# Nanobody variants against an Enterobacterales transporter-associated domain

The target was a transporter-associated domain-containing protein from Enterobacterales.

Target sequence, possibly a single domain: MLEAIAGEFPDEDETPDIIADGDGWLVKGGADLHSLEQALDCQELVSPTADYASLAGMLLSHSGHMPTAGDVVELHNLRFEIIEVSDYRIELVRITKLSDELEV

Starting nanobody, numbered sequentially like the target: QVQLVESGGGVVQPGRSLRLSCAASGFNFLVSRMGWYRQAPGKQRELVASILLVIGRIYYADSVKGRFTISRDNSKNTMYLQMNSLKPEDTAVYYCAKLPFNLRYLDLTVWGQGTQVTVSS

Co-folded model of the target and the binder:
């Protein structure tokens, strides 16, 4: 009745901040930008003059306001789809690389 | 292939409990958005509860908040719906669903076969 989580081997997942998902990644808003650069194999996200160090911080600095779920931000040849936000922060983002044009 | 198989439906008296299960396969359950929907006769299908498993974010419809609890067992790729204090208006076919991450694309939802829940005296 009270905290009856019957069931029984509770799975105590701590999911990673950055998870590969098909052609892209699911990334928690608190993910560190250095780690994200390594995972995405890019070098554009960390800025020595920025006052942010997380994915959420970068996206908020770019937008200037809290986004809503479903919003898309395109930045640094990446597509950031906002999946989930809370009252005060970006919780989950799906990131894909924008396509480059190919020659035949 | 994405497959969702519901079980645990039945006939119960008002005030009783049931636990629904949804066994999932054919996709990465741990990084999915999953939900329970229901459809009463003559009504549109409605969201009952959902979970975004990556971060554990849970939503409940107002009509079930405080009575129903969504949960999961990741080792079995199984989602559950514990339904307490059941009322006749909870009578419906209950569906397990795999939802898209972006909810503006709800037409991409994958549905299970459904399990009947009947609450009557």
């Amino acid at each position: 009745m009270l905290e009856a989580i019957a069931g029984e081997f509770p799975d105590e997942d701590e999911t990673p901040d950055i998870i590969a998902d098909g052609d892209g990644w699911l990334v928690k808003g608190g993910a560190d930008l250095h780690s994200l650069e390594q995972a995405l194999d890019c070098q554009e996200l960390v800025s020595p003059t920025a006052d942010y160090a997380s994915l959420a911080g970068m996206l908020l600095s770019h937008s200037g306001h809290m986004p809503t779920a479903g919003d898309v931000v395109e930045l640094h040849n990446l597509r950031f789809e906002i999946i989930e936000v809370s009252d005060y922060r970006i919780e989950l983002v799906r990131i894909t690389k924008l396509s480059d044009e190919l020659e035949v | 292939q994405v497959q969702l198989v519901e079980s645990g439906g039945g006939v119960v008296q008002p005030g009783r409990s049931l636990r629904l299960s949804c066994a999932a396969s054919g996709f990465n359950f741990l990084v999915s958005r999953m939900g329970w929907y229901r459809q009463a006769p003559g009504k549109q299908r409605e969201l009952v509860a959902s979970i975004l498993l990556v971060i554990g974010r849970i939503y409940y419809a107002d009509s079930v908040k405080g009575r129903f609890t969504i949960s999961r067992d990741n080792s079995k790729n199984t989602m559950y719906l514990q339904m307490n204090s059941l009322k006749p208006e909870d009578t419906a076919v209950y569906y397990c669903a795999k939802l898209p991450f972006n909810l503006r694309y709800l037409d991409l939802t994958v549905w299970g076969q459904g399990t009947q829940v009947t609450v009557s005296s």

All structures and binding outcomes were computed, and none was tested by experiment.

## Round 1: I55E + R57K + F101N

In the starting nanobody, the first parent, I55 lay against target K28 and E84, R57 formed a salt bridge with target E84, and F101 rested on target L26 and I83. Binding-wise, the variant was predicted to be severely impaired.

No reliable pose emerged. A carboxylate near target E84 and the lost aromatic ring were both plausible costs.

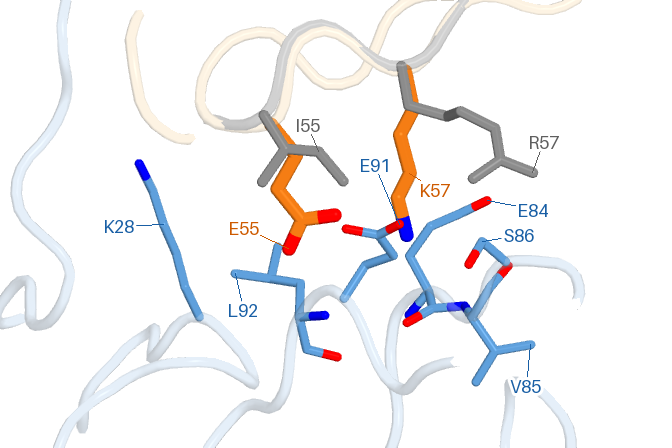
I55E + R57K laid onto the parent's pose near target K28, E84 and E91, with old side chains gray, new ones orange and target residues blue. Each close-up shows one of several predicted models, with close polar atoms joined by dashes; the description keeps to bonds found in a majority of the models.

## Round 2: L30N + V31F + V54H

Binder L30 had no stable contact, while V31 touched target I19 and L26. Binder V54 touched target I19 and L92, with a backbone hydrogen bond to T15. Once substituted, the nanobody was predicted to bind far more loosely.

Its placement was uncertain. Two new rings may have crowded the hydrophobic surface around target I19.

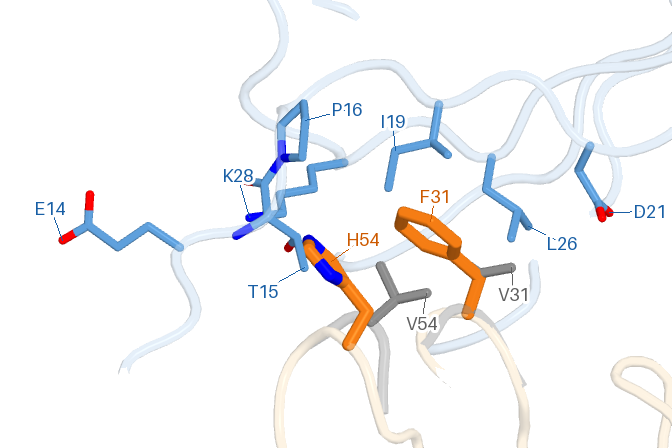
V54H + V31F on the parent's pose, near target T15, I19 and L26.

## Round 3: L52K + V54T + R104T

Binder L52 contacted target E84 and L92, binder V54 contacted target T15, I19 and L92, and binder R104 hydrogen-bonded to the backbone of target G70. With these substitutions in place, modeled engagement was far worse than the parent's.

The new contacts could not be assigned. Burying polar groups against target L92 would probably cost them their hydration with little in return.

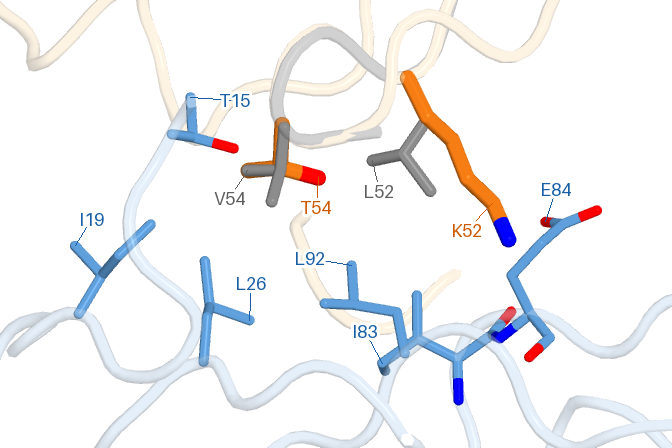
L52K + V54T on the parent's pose, near target I19, E84 and L92.

## Round 4: R33Y + V54Q + F101V

Binder R33 formed a salt bridge with target E84, while binder V54 and F101 covered the target's I19/L92 and L26/I83 pairs, respectively. It seemed that the substitutions left predicted affinity much lower.

No binding mode was trustworthy. Losing a charge pair along with hydrophobic coverage was a likely cause.

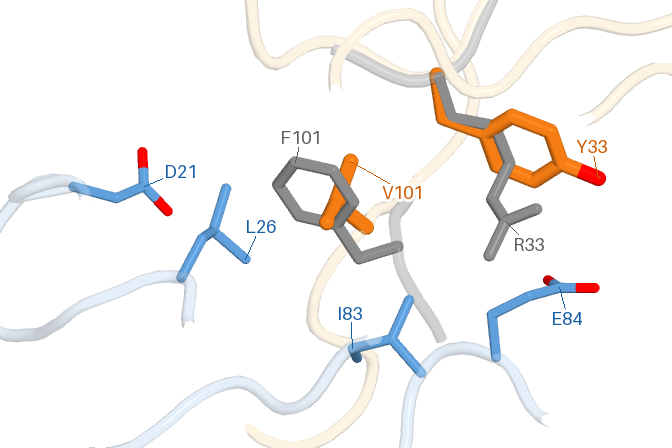
F101V + R33Y on the parent's pose, near target L26, I83 and E84.

## Round 5: V31F + N102T

Binder V31 sat against target I19 and L26, and binder N102 hydrogen-bonded to target E81. In predicted binding, the variant was impaired, and the starting design remained the parent.

The pose was unresolved. Phenylalanine may have been too bulky, or threonine too short to reach target E81.

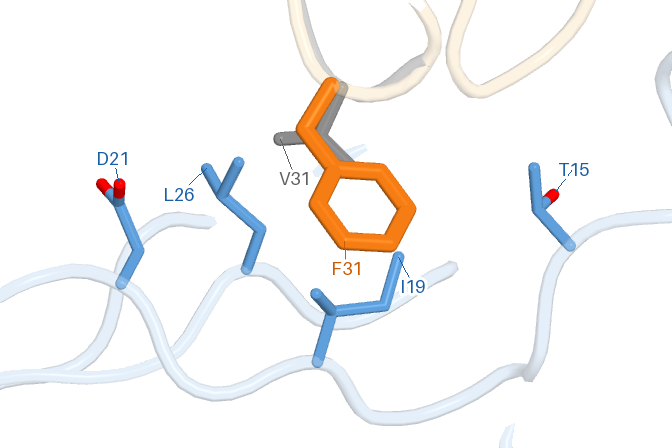
V31F with target I19, D21 and L26.

## Round 6: V54I + N102Q

Binder V54 touched target I19 and L92 and made a backbone hydrogen bond to T15, while binder N102 bonded to target E81. With both substitutions made, the nanobody was predicted to bind more tightly, and it became the parent.

Binder I54 now met target L26, K28 and L92, without the T15 bond, and Q102 preserved the bond to target E81. Binder I55 gained contact with target E91, and binder R104 a salt bridge to target E81. The rearranged packing or the new charge pair may have helped, but neither substitution could be credited alone.

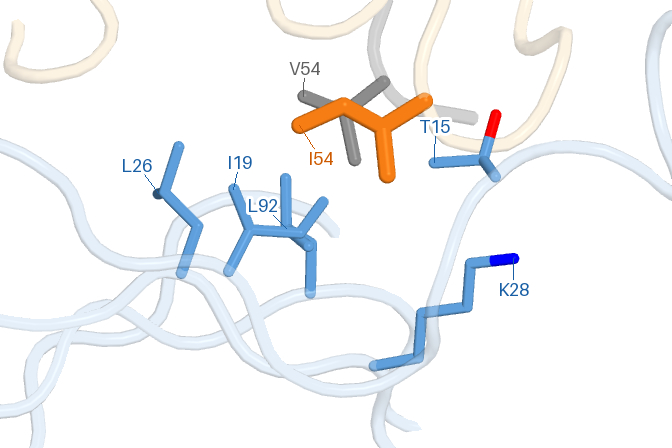
V54I with target I19, L26, K28 and L92.

## Round 7: R33Y + I54Y + F101Y

Binder R33 paired with target E84, binder I54 lay on target L26, K28 and L92, and binder F101 on target L26 and I83. With the tyrosines in place, the target was predicted to be engaged far worse than by the parent.

No dependable arrangement was found. Tyrosine could not supply the charge at position 33 and was possibly too large at 54.

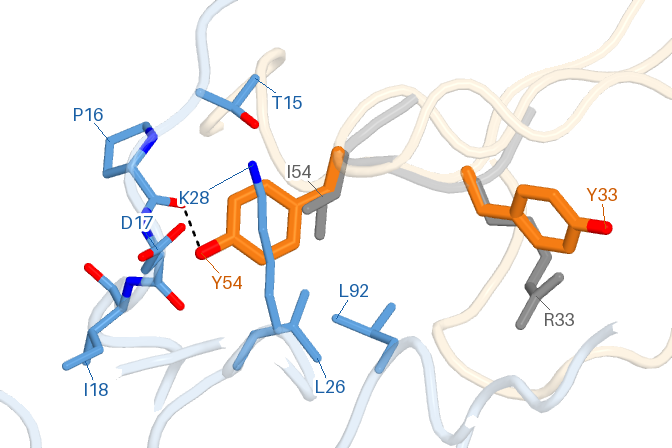
I54Y + R33Y with target T15, L26, K28 and L92.

## Round 8: I54L + R57Y

Binder I54 contacted target L26, K28 and L92, while R57 leaned on target E84 and formed a salt bridge with E91. The substitutions appeared to leave computed affinity far lower.

The variant could not be placed reliably. Removing a cation beside these glutamates was a likely penalty, although leucine's different branching may also have mattered.

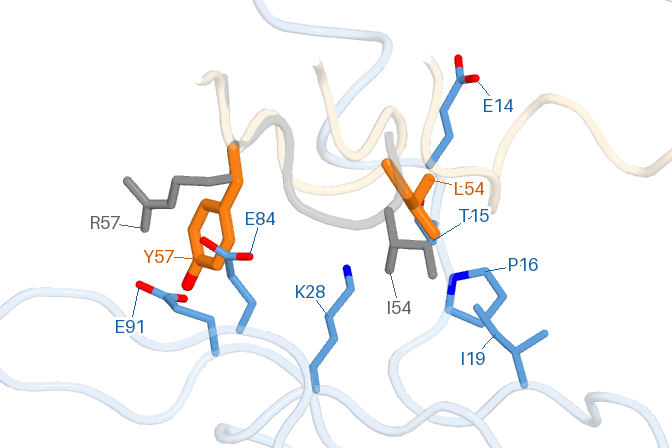
I54L + R57Y on the parent's pose, near target I19, K28, E84 and E91.

## Round 9: R33G + R57Y + R104Q

Binder R33, R57 and R104 formed salt bridges with target E84, E91 and E81, respectively, with R104 also near the like-charged target R79. Binding-wise, the modeled variant was greatly impaired.

Its contacts were indeterminate. Any relief of repulsion from target R79 was presumably outweighed by the lost charge pairs.

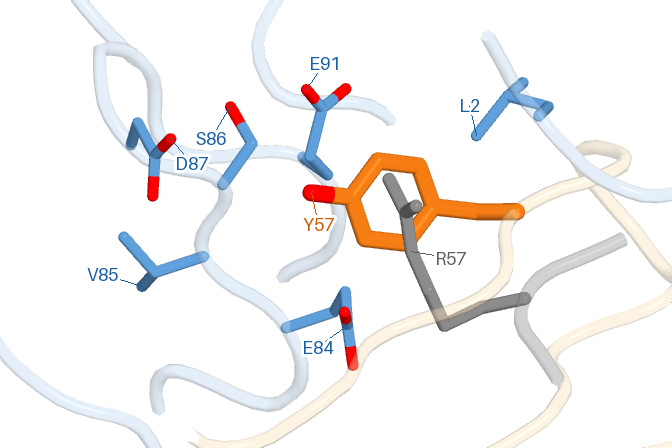
R57Y with target E84, V85, S86 and E91.

## Round 10: L30S + V31L + R57K

Binder L30 only grazed target T15, V31 touched target I19, and R57 lay along target E84 while pairing with E91. Once these substitutions were made, the nanobody was expected to bind more tightly, and all were carried forward.

Binder S30 made no lasting contact, L31 stayed on target I19, and binder I54 now reached it too. Binder K57 formed a salt bridge with target E84 and a hydrogen bond to the V85 backbone. Lysine may have suited this site, though it was not tested alone and had also been part of the losing round 1 variant.

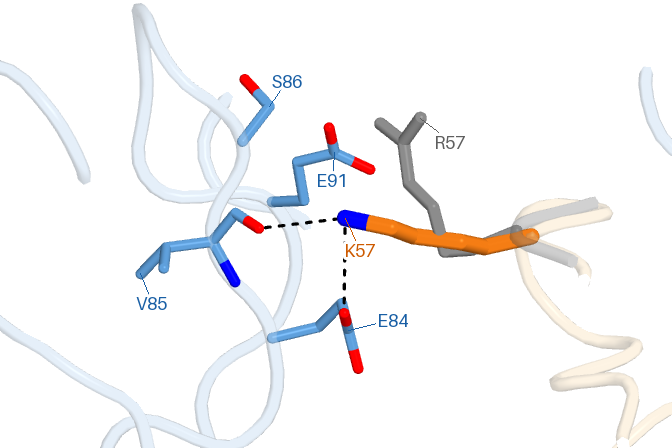
R57K with target E84, V85 and E91.

## Round 11: L52M + G56V + R104I

Binder L52 rested on target E84 and L92, G56 brushed target E12, and R104 paired with target E81 near R79. With the substitutions in place, predicted engagement fell far below the parent's.

No credible pose resulted. Besides the lost charge, valine may have strained a loop conformation that glycine allowed, and methionine may have fitted less snugly.

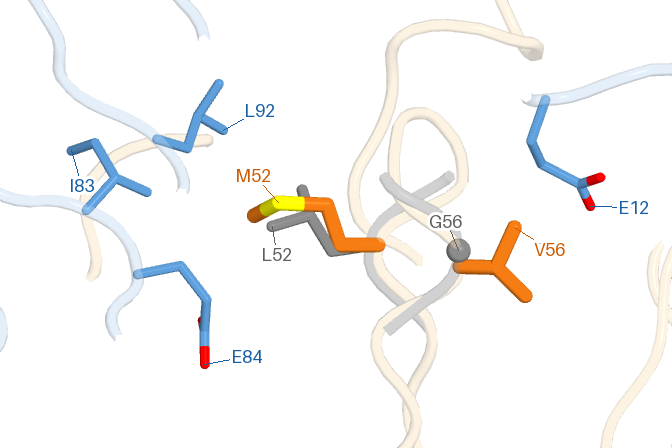
L52M + G56V on the parent's pose, near target E12, E84 and L92.

## Round 12: L31Y + L52I + Q102R

Binder L31 touched target I19, L52 touched target E84 and L92, and Q102 hydrogen-bonded to target E81 while lying against R94. It seemed that the combination left predicted affinity lower.

In a shifted pose, binder Y31 spread over target T15, P16 and I19, I52 lost target L92, and binder F101 exchanged target I83 for L92. Binder R102 lacked the E81 bond and sat against target R94, suggesting that charge repulsion added to the disturbed packing.

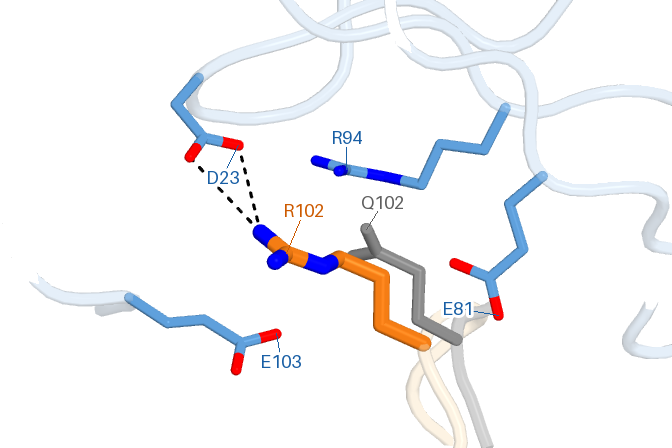
Q102R near target E81 and R94, with the parent laid onto the new pose.

## Round 13: R33I + I54R + F101V

Binder R33 paired with target E84, I54 covered target I19 and L92, and F101 covered target L26 and I83. In computed binding, the variant was heavily impaired.

Its orientation remained unclear. Taking a cation from an acidic site, adding one at a hydrophobic site and removing the ring could each have contributed.

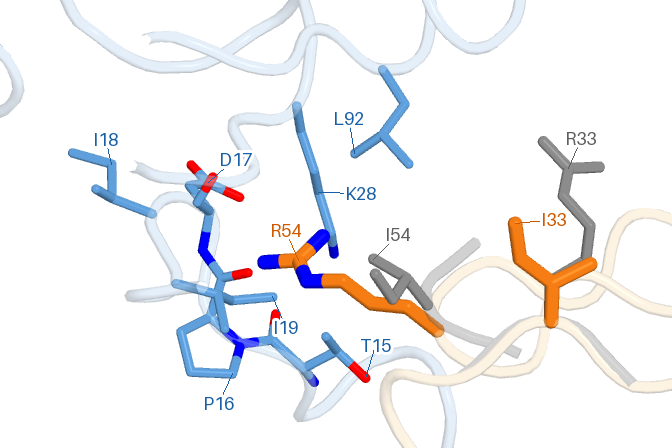
I54R + R33I on the parent's pose, near target I19, K28 and L92.

## Round 14: F101Y + Q102N + Y105D

Binder F101 sat on target L26 and I83, Q102 contacted target E81 and R94, and binder Y105 had no consistent partner. Once substituted, the nanobody was predicted to bind more loosely.

The pose moved. Binder Y101 added contact with target R94, and N102 hydrogen-bonded to target E81 and the G70 backbone. However, binder D105 lay near target E81, which lost its salt bridge with binder R104. Repulsion between the carboxylates may have outweighed the added contacts.

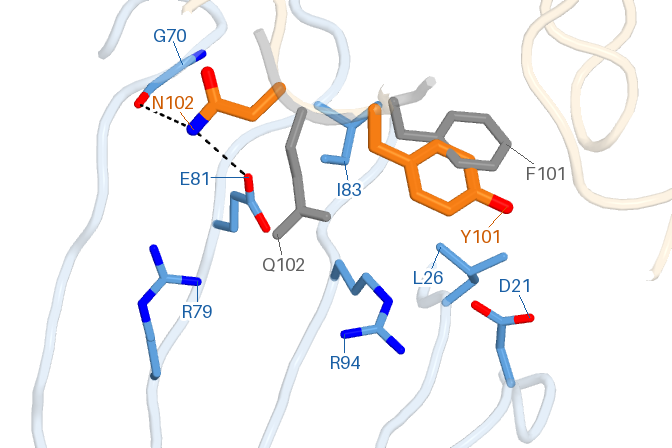
Q102N + F101Y with target L26, G70, E81, I83 and R94.

## Round 15: L31I + I54V + Q102N

Binder L31 touched target I19, I54 touched target I19 and L92, and Q102 contacted target E81 and R94. With these substitutions in place, the target was predicted to be engaged better, and the variant became the parent.

The pose shifted, with binder I31 spanning target I19, D21 and L26, V54 keeping target L92, and N102 bonding to target E81. Binder R104 left target E81 and R79 for the G70 backbone and a salt bridge with D71. Broader packing at position 31 and less repulsion at 104 were plausible reasons.

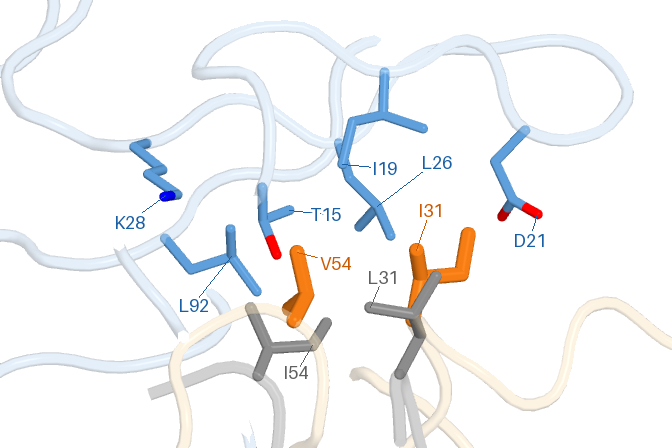
I54V + L31I with target I19, D21, L26 and L92.

## Round 16: L53K + K57L

Binder L53 had no persistent contact, whereas K57 paired with target E84 and E91 and bonded to the V85 backbone. The substitutions appeared to leave modeled affinity much lower.

Binder K53 reached target E12 and D13, but L57 merely rested on target E84, and binder L52 lost target E84 and L92. Leucine's inability to replace lysine's polar bonds probably contributed.

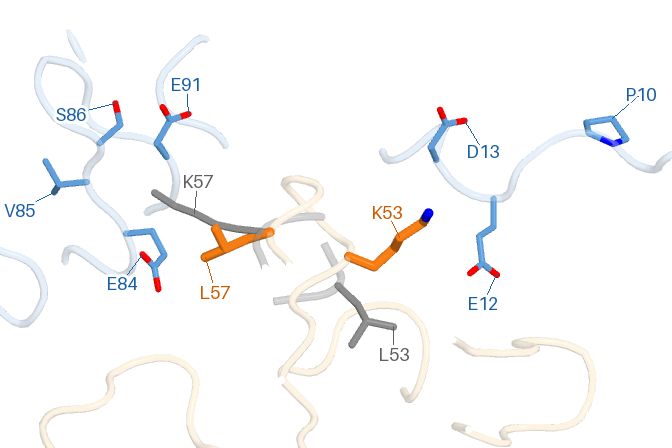
K57L + L53K with target E12, D13, E84, V85 and E91.

## Round 17: L53N + V54I + F101L

Binder L53 lacked a regular partner, V54 touched target L92, and F101 lay on target L26 and I83. Binding-wise, the variant was predicted to be impaired, and the parent was kept.

Binder N53 found no stable partner either, I54 added target I19 and L26, and L101 retained target L26 and I83. Binder N102 lost its packing against target E81. These contacts did not clearly explain the decline.

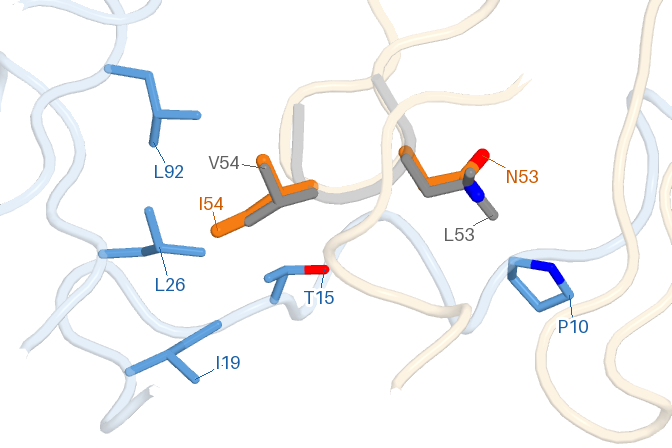
V54I + L53N with target I19, L26 and L92.

## The resulting design

The round 15 variant ranked best overall. It differed from the start by L30S + V31I + R57K, since positions 54 and 102 had returned to their starting residues. Its predicted binding was far better than the start's, with moderate confidence in the modeled interface.

Final sequence: QVQLVESGGGVVQPGRSLRLSCAASGFNFSISRMGWYRQAPGKQRELVASILLVIGKIYYADSVKGRFTISRDNSKNTMYLQMNSLKPEDTAVYYCAKLPFNLRYLDLTVWGQGTQVTVSS

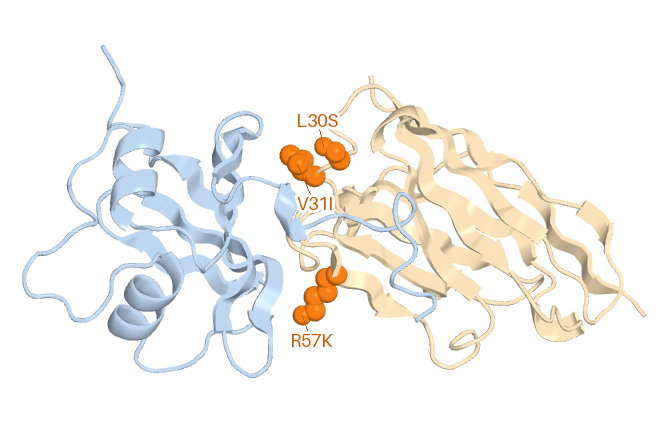
The final complex, with the target pale blue, the binder pale orange and side chains differing from the start as orange spheres.

## What this target wants from a binder

Substitutions always came in groups, so preferences at single positions were inferences. The predictions favored cations facing the target's acidic residues: binder R33 at target E84, binder K57 at target E84, E91 and the V85 backbone, and binder R104 at target G70 and D71.

Over the hydrophobic strand residues of the target, I19, L26, I83 and L92, they favored isoleucine at binder position 31, leucine at 52, valine or isoleucine at 54, and phenylalanine at 101. Binder I55 added packing against target E84 and E91, and a neutral amide at 102, asparagine or glutamine, suited target E81.

The predictions disfavored variants with aromatic rings at binder position 31, polar or aromatic residues at 54, or replacements for L52 or F101. They also favored avoiding neutral residues at 33, 57 and 104, and avoiding like charges beside target E81, E84 or R94.